The binder covers a patch of phosphoribosyl-AMP cyclohydrolase where a helix runs into a tyrosine-bearing loop, beside strands that mix hydrophobic and charged side chains. The binder is a nanobody, and both chains are numbered sequentially, without an antibody numbering scheme.

Target sequence: MIDWKKMNGLLPVVVQDADNKEVLMQAYVNEEALKLTKETGYAHYYSRSRKKIWQKGESSGNIQLIREIYLDCDGDCLLYLVEQKGPACHTGRRSCFYRKLHI

Starting nanobody: EVQLVESGGGLVQPGGSLTLSCAASGFTFSSYLMAWYRQAPGKKRELVAAINIGGETIYMDSVKGRFTISRDNAKNSVYLQMNSLRAEDTAVYYCARWDAALVRFASWGQGTLVTVSS

Computed backbone of the complex, before any changes:
């Protein structure tokens, strides 16, 4: 069970390609965004900068169909396994994780 | 009760075309995400295409450009137009309805067999 009050109304979500398991992006959901995702089958997120819910791909057409949703062991992170139409990243890349940090 | 009845399957030669239909009843069809799945012998059931209430579509990579999912809410029906058929498309095709409580496609039809063979 998700404790939204403990999480200050927001849960992080890791988004992964359901078939090849590539990590596509990380985003946030509030309770309403998760509800819309479950009801519609298409991923919805909460934009912290715009302070509103959005459906992934609503402008670009690069939508995400939910295949599975997991909650992590501590109940404070979600994993979405998705069918990703087109690139997940607004840069046009399949994944938002393309910039390797030097260590 | 929720019922999904597939039709339109059959034997077709490679390169041929078929249109599958799914007639839905027992629920408010226009309010649901719908999909086509298929299951080839010895394989797991896999998503072929989906269409949401707003008409947005997703296709598996191997069928893009060849298959088109559509819906007609007035007829409570979802369709799969299959063109340029290949032997690998041979499968039982199932119509499915999204289940928000289970967070997956959970209501299924009986399936319709598509065989692509010379």
């Amino acid at each position: 069970m998700i404790d939204w009050k403990k999480m200050n109304g927001l849960l992080p979500v890791v988004v992964q390609d359901a078939d090849n398991k590539e990590v596509l992006m990380q985003a946030y959901v509030n309770e309403e965004a998760l509800k819309l995702t479950k009801e519609t089958g298409y991923a919805h997120y909460y934009s912290r900068s715009r302070k509103k819910i959005w459906q992934k791909g609503e402008s670009s057409g690069n939508i995400q169909l939910i295949r599975e949703i997991y909650l992590d062991c501590d109940g404070d992170c979600l994993l979405y396994l998705v069918e990703q139409k087109g690139p997940a990243c607004h840069t046009g890349r399949r994944s938002c994780f393309y910039r390797k940090l030097h260590i | 009760e929720v019922q999904l009845v597939e039709s339109g399957g059959g034997l077709v030669q490679p390169g041929g075309s078929l249109t599958l239909s799914c007639a839905a009843s027992g629920f408010t069809f226009s309010s649901y995400l719908m999909a086509w799945y298929r299951q080839a012998p010895g394989k797991k059931r896999e998503l072929v295409a989906a269409i949401n209430i707003g008409g947005e579509t997703i296709y598996m990579d191997s069928v893009k450009g060849r298959f088109t999912i559509s819906r007609d809410n007035a007829k409570n029906s979802v369709y799969l137009q299959m063109n340029s058929l290949r032997a690998e498309d041979t499968a039982v095709y199932y119509c499915a309805r999204w289940d928000a409580a289970l967070v997956r496609f959970a209501s299924w039809g009986q399936g319709t067999l598509v065989t692509v063979s010379s």

No experiment stands behind the structures or binding outcomes described here; all are computed predictions.

In the starting model, the nanobody's Leu33 in CDR1 and Asn52 and Glu56 in CDR2 gather around target Tyr42. Its Leu47, Thr57, Ile58 and Phe105 meet the strands, while Trp98, Ala100 and Val103 in CDR3 reach the helix. Each round makes one substitution in the parent sequence, meaning the best design so far.

## Round 1: L33P

Q: Binder Leu33 rests against target Tyr42. Does L33P weaken predicted binding?

A: Yes, it does. Pro33 touches target Thr40 instead, and binder Ala100 loses its contact with target Glu39. Proline is shorter and constrains the backbone, which may alter how the neighbouring loops sit.

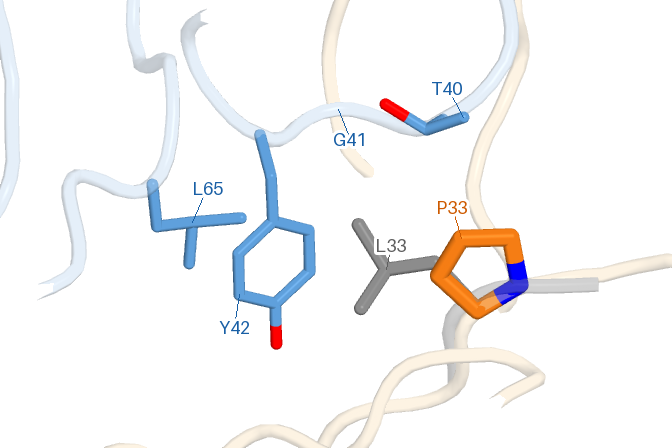
L33P near target Thr40, Gly41, Tyr42 and Leu65, with the old side chain gray, the new one orange and target residues blue. The close-ups each come from a single predicted structure, whose polar contacts are dashed; a bond that most other predictions lack is treated as absent in the text.

## Round 2: L33F

Q: L33F puts an aromatic ring in place of the same leucine beside target Tyr42. A quick check: gain, loss, or wash?

A: A large predicted loss. No reliable binding pose emerges, so there are no new contacts to read. The rigid ring may need more room than this position offers.

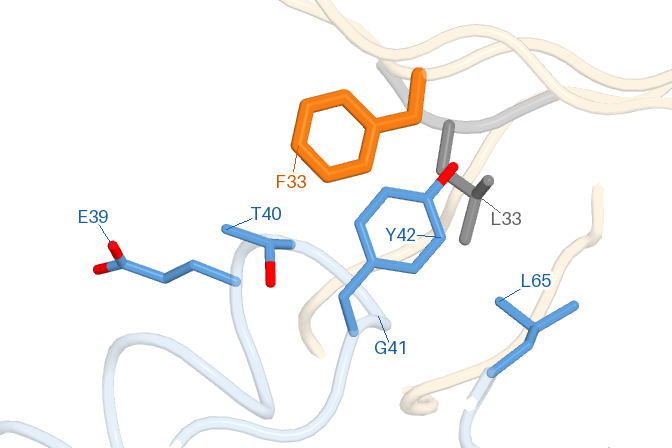
L33F with target Glu39, Thr40, Gly41, Tyr42 and Leu65.

## Round 3: N52V

Q: Binder Asn52 also leans on target Tyr42. If the N52V variant were made, would it lose its grip?

A: No, its predicted grip stays about the same, and the parent sequence is kept. Val52 touches target Tyr42 and Ile63. Elsewhere, Tyr42 loses its contact with binder Leu33 and its hydrogen bond to the Glu56 backbone, and binder Phe105 leaves target Leu65. These changes plausibly cancel out.

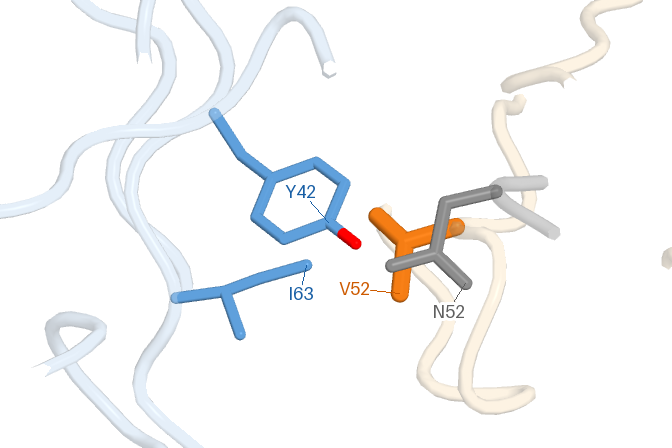
N52V beside target Tyr42 and Ile63.

## Round 4: A50Y

Q: Binder Ala50 only grazes target Tyr42 and Leu65. Up, down, or flat: how does A50Y affect binding?

A: Far down, in the prediction, with no dependable placement for the nanobody. A light contact need not mean spare room, and tyrosine probably crowds the interface.

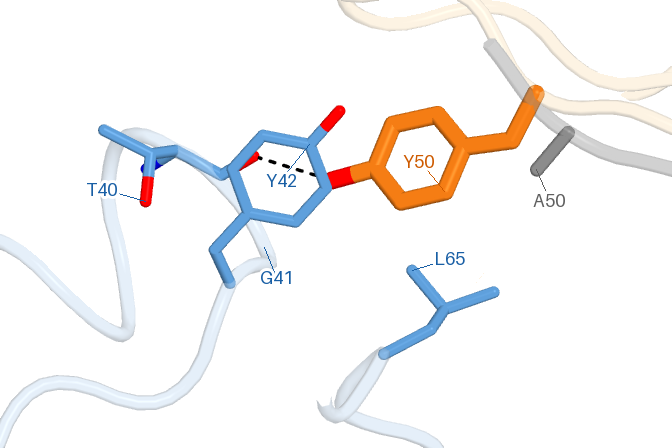
A50Y with target Thr40, Gly41, Tyr42 and Leu65.

## Round 5: E56T

Q: Binder Glu56 lies against target Tyr42 and Ile63, hydrogen bonding to Gln55 and, through its backbone, to Tyr42. Does E56T weaken binding?

A: Yes, predicted binding falls. Thr56 keeps both interactions with target Tyr42 but loses Ile63 and Gln55. Its short, branched shape may be poorly suited to reaching Ile63.

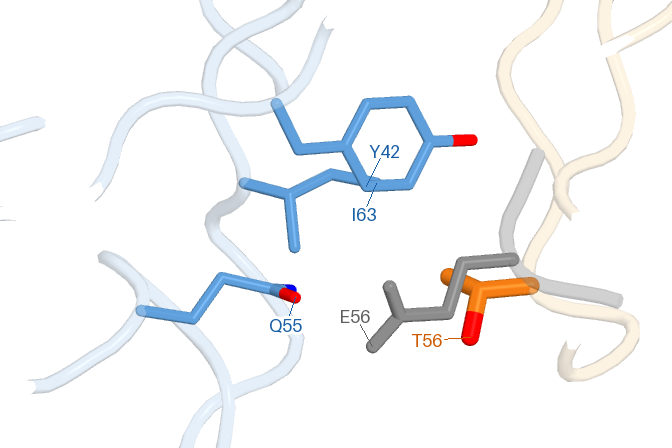
E56T near target Tyr42, Gln55 and Ile63.

## Round 6: E56W

Q: E56W replaces that glutamate, which contacts target Tyr42, Gln55 and Ile63, with tryptophan. Gain, loss, or wash?

A: A predicted loss. Trp56 keeps the backbone hydrogen bond and spreads across target Tyr42, Gly57, Glu58 and Ile63, but the bond to Gln55 is gone. Broader contact apparently does not make up for a polar interaction here.

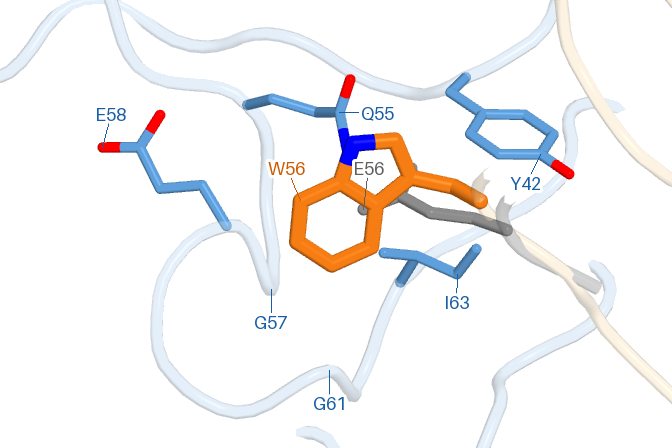
E56W with target Tyr42, Gln55, Gly57, Glu58 and Ile63.

## Round 7: V103D

Q: Binder Val103 nestles against target Lys38 and Ile69. Would a V103D variant lose its hold?

A: Yes, its predicted hold loosens greatly, and no convincing pose remains. Aspartate might seem a natural partner for lysine, but valine probably uses the hydrocarbon stem of Lys38 together with Ile69. Burying a charge there would be costly.

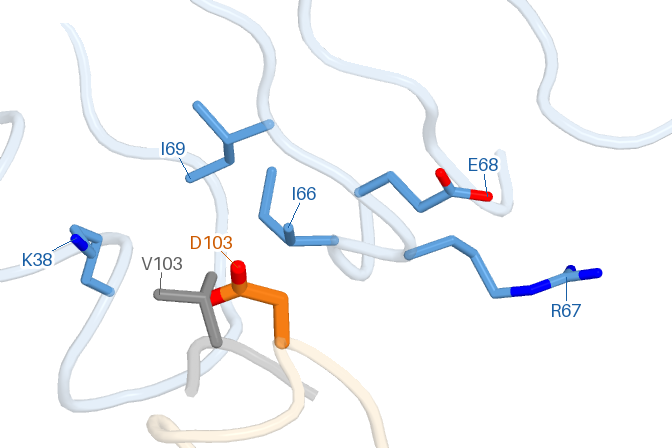
V103D among target Lys38, Ile66, Arg67, Glu68 and Ile69.

## Round 8: E56Y

Q: E56Y puts tyrosine where binder Glu56 meets target Tyr42, Gln55 and Ile63. Does binding go up, go down, or stay flat?

A: Predicted binding goes sharply down, and the pose becomes uncertain. Large aromatics seem ill suited to this position, though the contacts cannot explain why tyrosine fares worse than tryptophan.

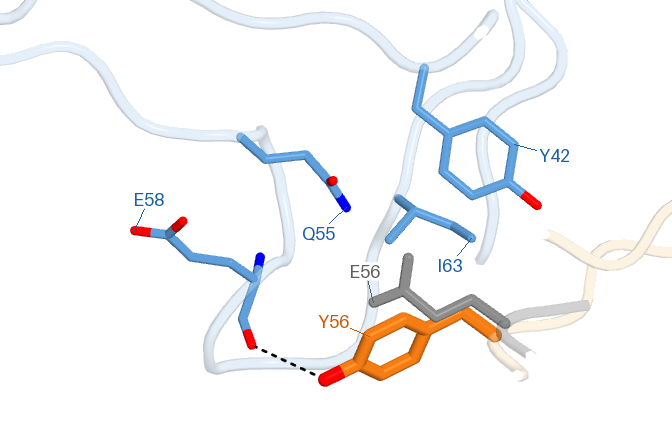
E56Y near target Tyr42, Gln55, Glu58 and Ile63.

## Round 9: N52M

Q: Binder Asn52 touches target Tyr42. Does the longer, nonpolar side chain of N52M weaken binding?

A: Yes, it is predicted to weaken it severely, leaving no trustworthy complex to inspect. Since valine is tolerated, lost polarity alone is an unlikely cause. Methionine's long, flexible chain may be hard to settle here.

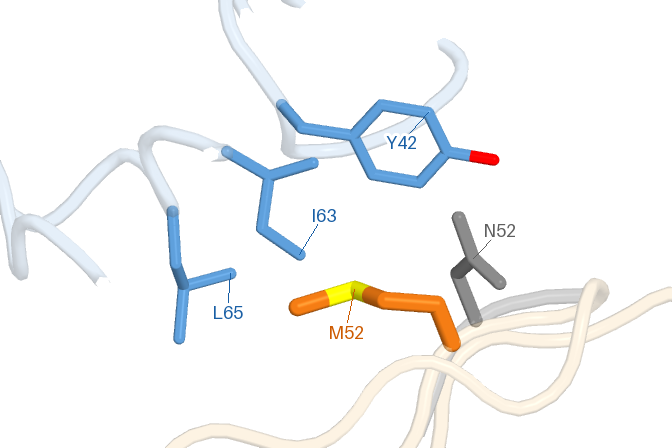
N52M with target Tyr42, Ile63 and Leu65.

## Round 10: L33Y

Q: L33Y exchanges the leucine next to target Tyr42 for a tyrosine. Is that a gain, a loss, or a wash?

A: A heavy computed loss, without a reliable pose. Phenylalanine behaves the same way, suggesting that the trouble lies in the ring's bulk more than in the hydroxyl.

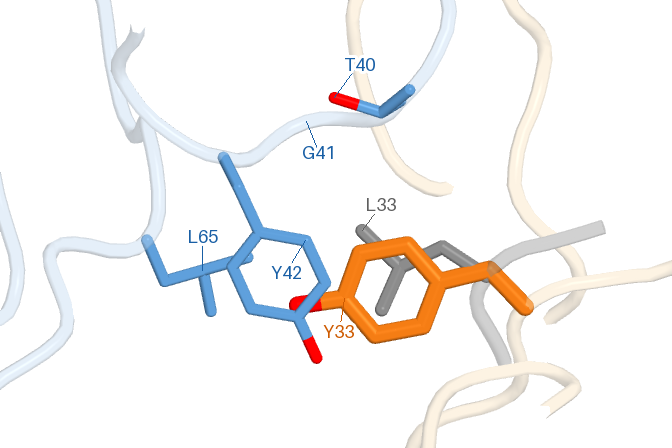
L33Y beside target Thr40, Gly41, Tyr42 and Leu65.

## Round 11: N52Y

Q: N52Y places a ring where binder Asn52 contacts target Tyr42. Would this variant lose its grip?

A: No, its modelled grip is about the same, so the parent sequence stands. The pose shifts, with Tyr52 touching target Gly41, Tyr42 and Leu65 and hydrogen bonding to the Ile66 backbone. Binder Glu56 and the Gly54 backbone form new hydrogen bonds to target Tyr42, and Glu56 reaches target Leu65.

In exchange, target Tyr42 loses binder Leu33 and the Glu56 backbone bond, and binder Trp98 leaves target Gly41. The rearrangement seems to cost about as much as it brings.

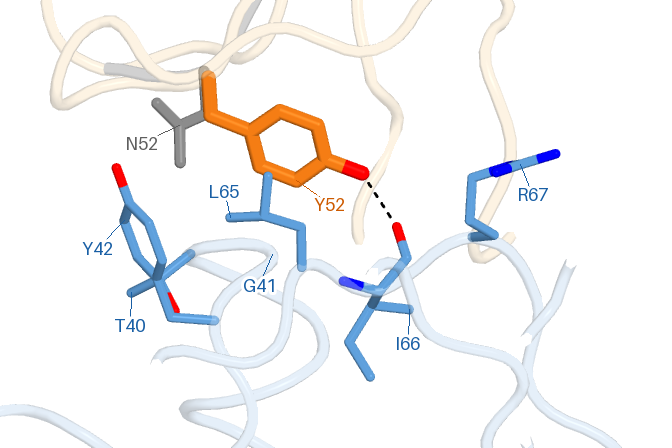
N52Y with target Gly41, Tyr42, Leu65 and Ile66, the old binder laid onto the new pose.

## Round 12: A101L

Q: Binder Ala101, in CDR3, has no consistent contact with the target. Up, down, or flat: what does A101L do?

A: Predicted binding is about flat, and the substitution is not kept. Leu101 finds no lasting partner either, so its extra hydrophobic surface probably goes unused.

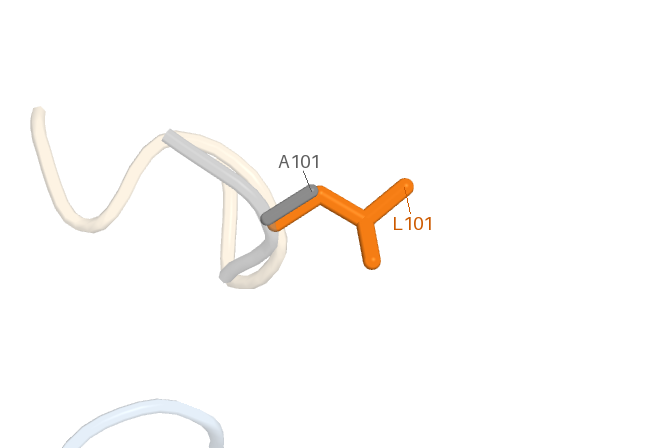
A101L, with no target residue near enough to draw.

## Round 13: N52F

Q: The parent sequence still has Asn52 against target Tyr42. Does N52F weaken binding?

A: No, it strengthens predicted binding, and N52F enters the parent sequence. Phe52 contacts target Gly41, Tyr42, Ile63 and Leu65. Binder Leu47 gains target Arg67, binder Leu33 loses target Tyr42, and binder Glu56 trades its backbone bond to Tyr42 for a side-chain one.

A rigid, nonpolar ring appears to match this largely hydrophobic patch. Tyrosine has the same ring, but its hydroxyl needs a partner, which may account for its shifted pose and lack of benefit.

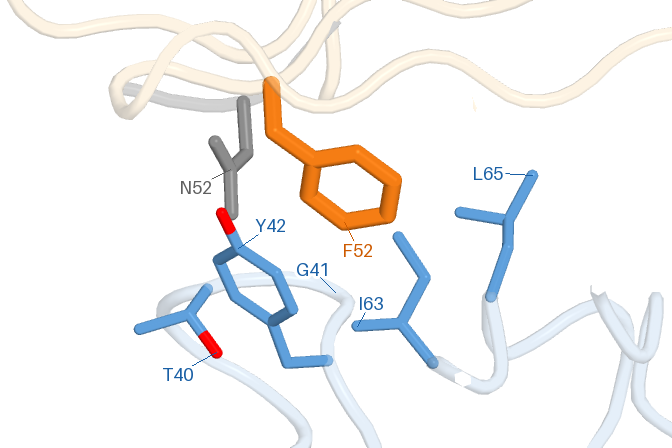
N52F among target Thr40, Gly41, Tyr42, Ile63 and Leu65.

## Round 14: V103W

Q: With Phe52 in place, V103W enlarges the binder residue touching target Lys38 and Ile69. A quick check: gain, loss, or wash?

A: A large predicted loss, with no well-defined binding pose. Together with the aspartate result, this suggests a site that needs a side chain both compact and nonpolar.

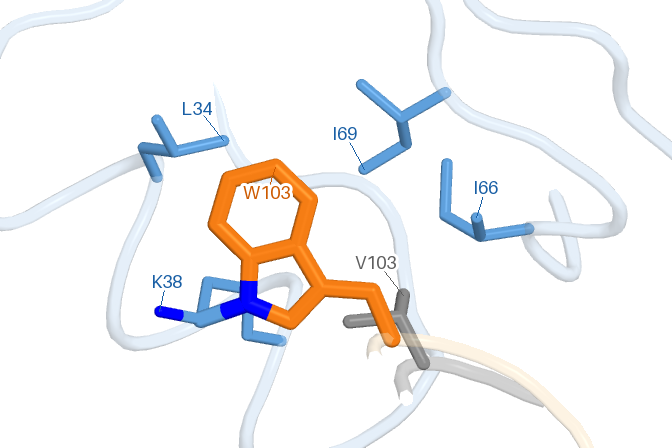
V103W near target Leu34, Lys38, Ile66 and Ile69.

## Round 15: E56N

Q: Binder Glu56 now hydrogen bonds to target Tyr42 and lies against both Tyr42 and Ile63. Would an E56N variant lose its grip?

A: No, its grip is expected to tighten, and E56N joins N52F in the parent sequence. Asn56 keeps the hydrogen bond and the Ile63 contact, although it no longer presses against Tyr42. A shorter, neutral amide may make that bond with less cost in shedding water and giving up flexibility.

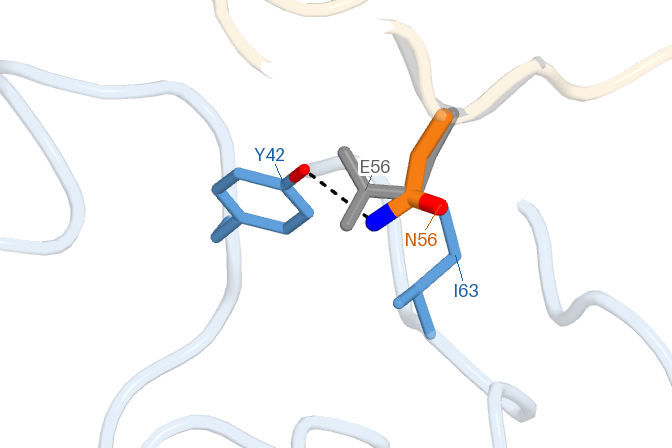
E56N beside target Tyr42 and Ile63.

## Round 16: F52N

Q: Binder Phe52 spans target Gly41, Tyr42, Ile63 and Leu65. F52N restores the original residue while keeping Asn56. Up, down, or flat?

A: Steeply down, by prediction. Asn52 reaches only target Tyr42, and binder Asn56 loses both its hydrogen bond to Tyr42 and its contact with target Ile63. The ring thus seems to do two jobs, covering the patch and helping to position Asn56.

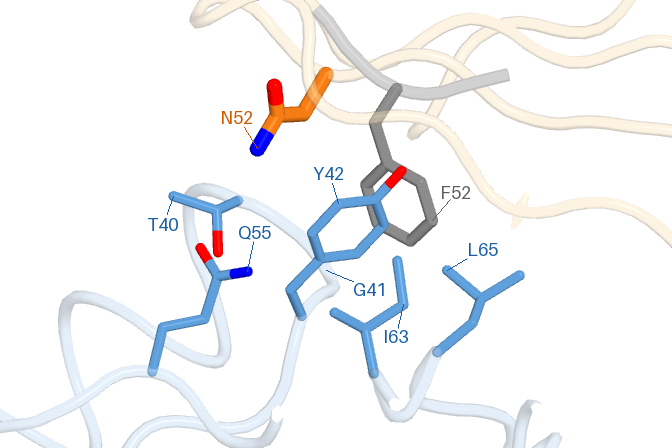
F52N with target Gly41, Tyr42, Gln55, Ile63 and Leu65.

## Round 17: L33S

Q: In the current parent sequence, Leu33 only brushes target Thr40, Gly41 and Leu65. Does L33S weaken binding?

A: Yes, the predicted drop is large. Ser33 retains a faint touch on target Thr40, while binder Phe52, Ile58 and Trp98 lose contact with target Ile63, Lys85 and Ile66, respectively. Leucine probably braces the surrounding binding surface, a role for which both the smaller and the aromatic replacements seem poorly shaped.

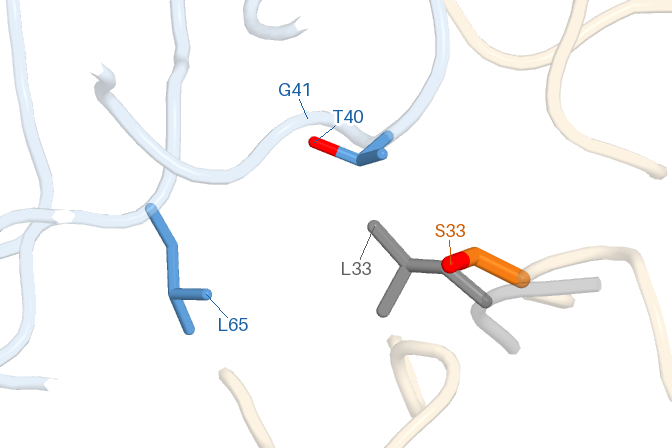
L33S near target Thr40, Gly41 and Leu65.

## Round 18: I58N

Q: Binder Ile58 lies across target Leu65, Glu83 and Lys85. Is I58N a gain, a loss, or a wash?

A: A major predicted loss, and the nanobody cannot be placed with confidence. Isoleucine likely covers Leu65 and the hydrocarbon parts of the two charged residues, a surface that a polar amide would match poorly.

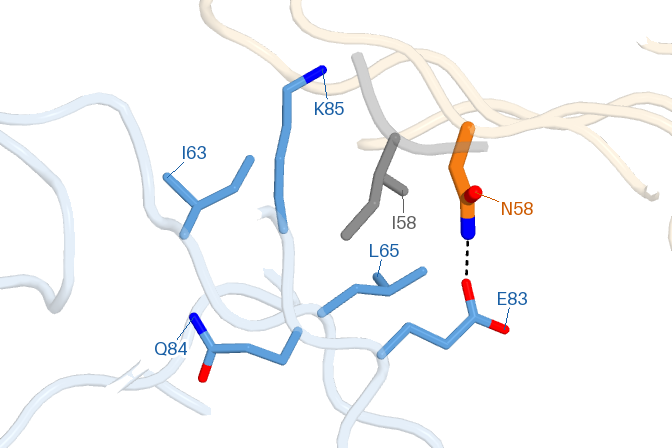
I58N with target Ile63, Leu65, Glu83, Gln84 and Lys85.

## Round 19: A50R

Q: Binder Ala50 now makes only glancing contact with target Leu65. If the A50R variant were made, would it lose its grip?

A: Yes, its predicted grip loosens greatly. Arg50 hydrogen bonds to the backbone of target Ile66, but the pose shifts. Binder Phe52 leaves target Ile63, and target Lys85 loses both binder Ile58 and its bond to the Thr57 backbone. Like tyrosine, arginine is probably too large for this spot.

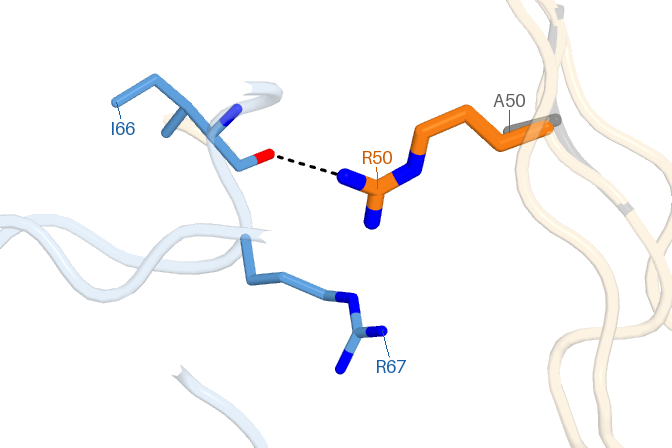
A50R with target Ile66 and Arg67, the old binder laid onto the new pose.

## What the predictions favor

The best design overall is N52F/E56N. It is predicted to bind better than the starting nanobody, with moderate confidence in the modelled interface.

Final nanobody: EVQLVESGGGLVQPGGSLTLSCAASGFTFSSYLMAWYRQAPGKKRELVAAIFIGGNTIYMDSVKGRFTISRDNAKNSVYLQMNSLRAEDTAVYYCARWDAALVRFASWGQGTLVTVSS

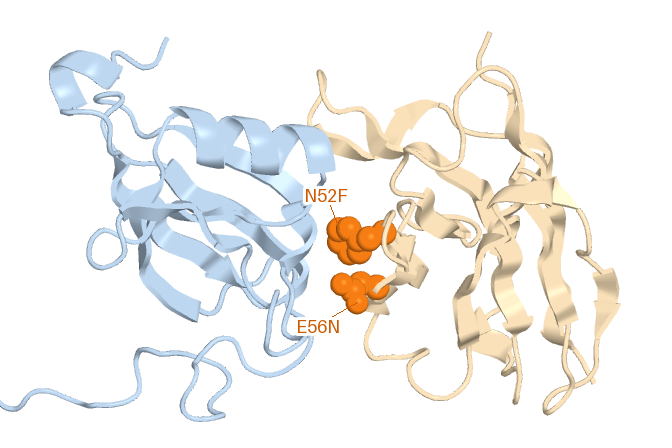
The whole final complex, with the target pale blue, the binder pale orange and the N52F/E56N side chains as orange spheres.

The predictions favor a nonpolar aromatic ring at binder position 52, covering target Gly41, Tyr42, Ile63 and Leu65. Of the replacements tried, only phenylalanine helps: valine and tyrosine are about neutral, and methionine is strongly disfavored. Alongside that ring, position 56 does best with a compact, neutral amide that hydrogen bonds to target Tyr42. Threonine and large aromatics fare poorly there, though they are tried only without Phe52.

The rest of the modelled interface comes from the starting design. Branched aliphatic side chains suit binder position 58, against target Leu65, Glu83 and Lys85, and position 103, against target Lys38 and Ile69. The binder's Thr57 backbone hydrogen bonds to target Lys85, and its Trp98 to the backbone of target Lys38. Binder Leu47, Ala100 and Phe105 meet target Glu83, Glu39 and Leu65, respectively. These last five binder residues are never varied, so their preferences remain open.

The predictions also favor keeping leucine at binder position 33 and a small residue at 50, even though both hardly touch the target. They argue against extra bulk at 33, 50 and 103, against shrinking Leu33, and against making 58 or 103 polar simply because charged target residues lie nearby.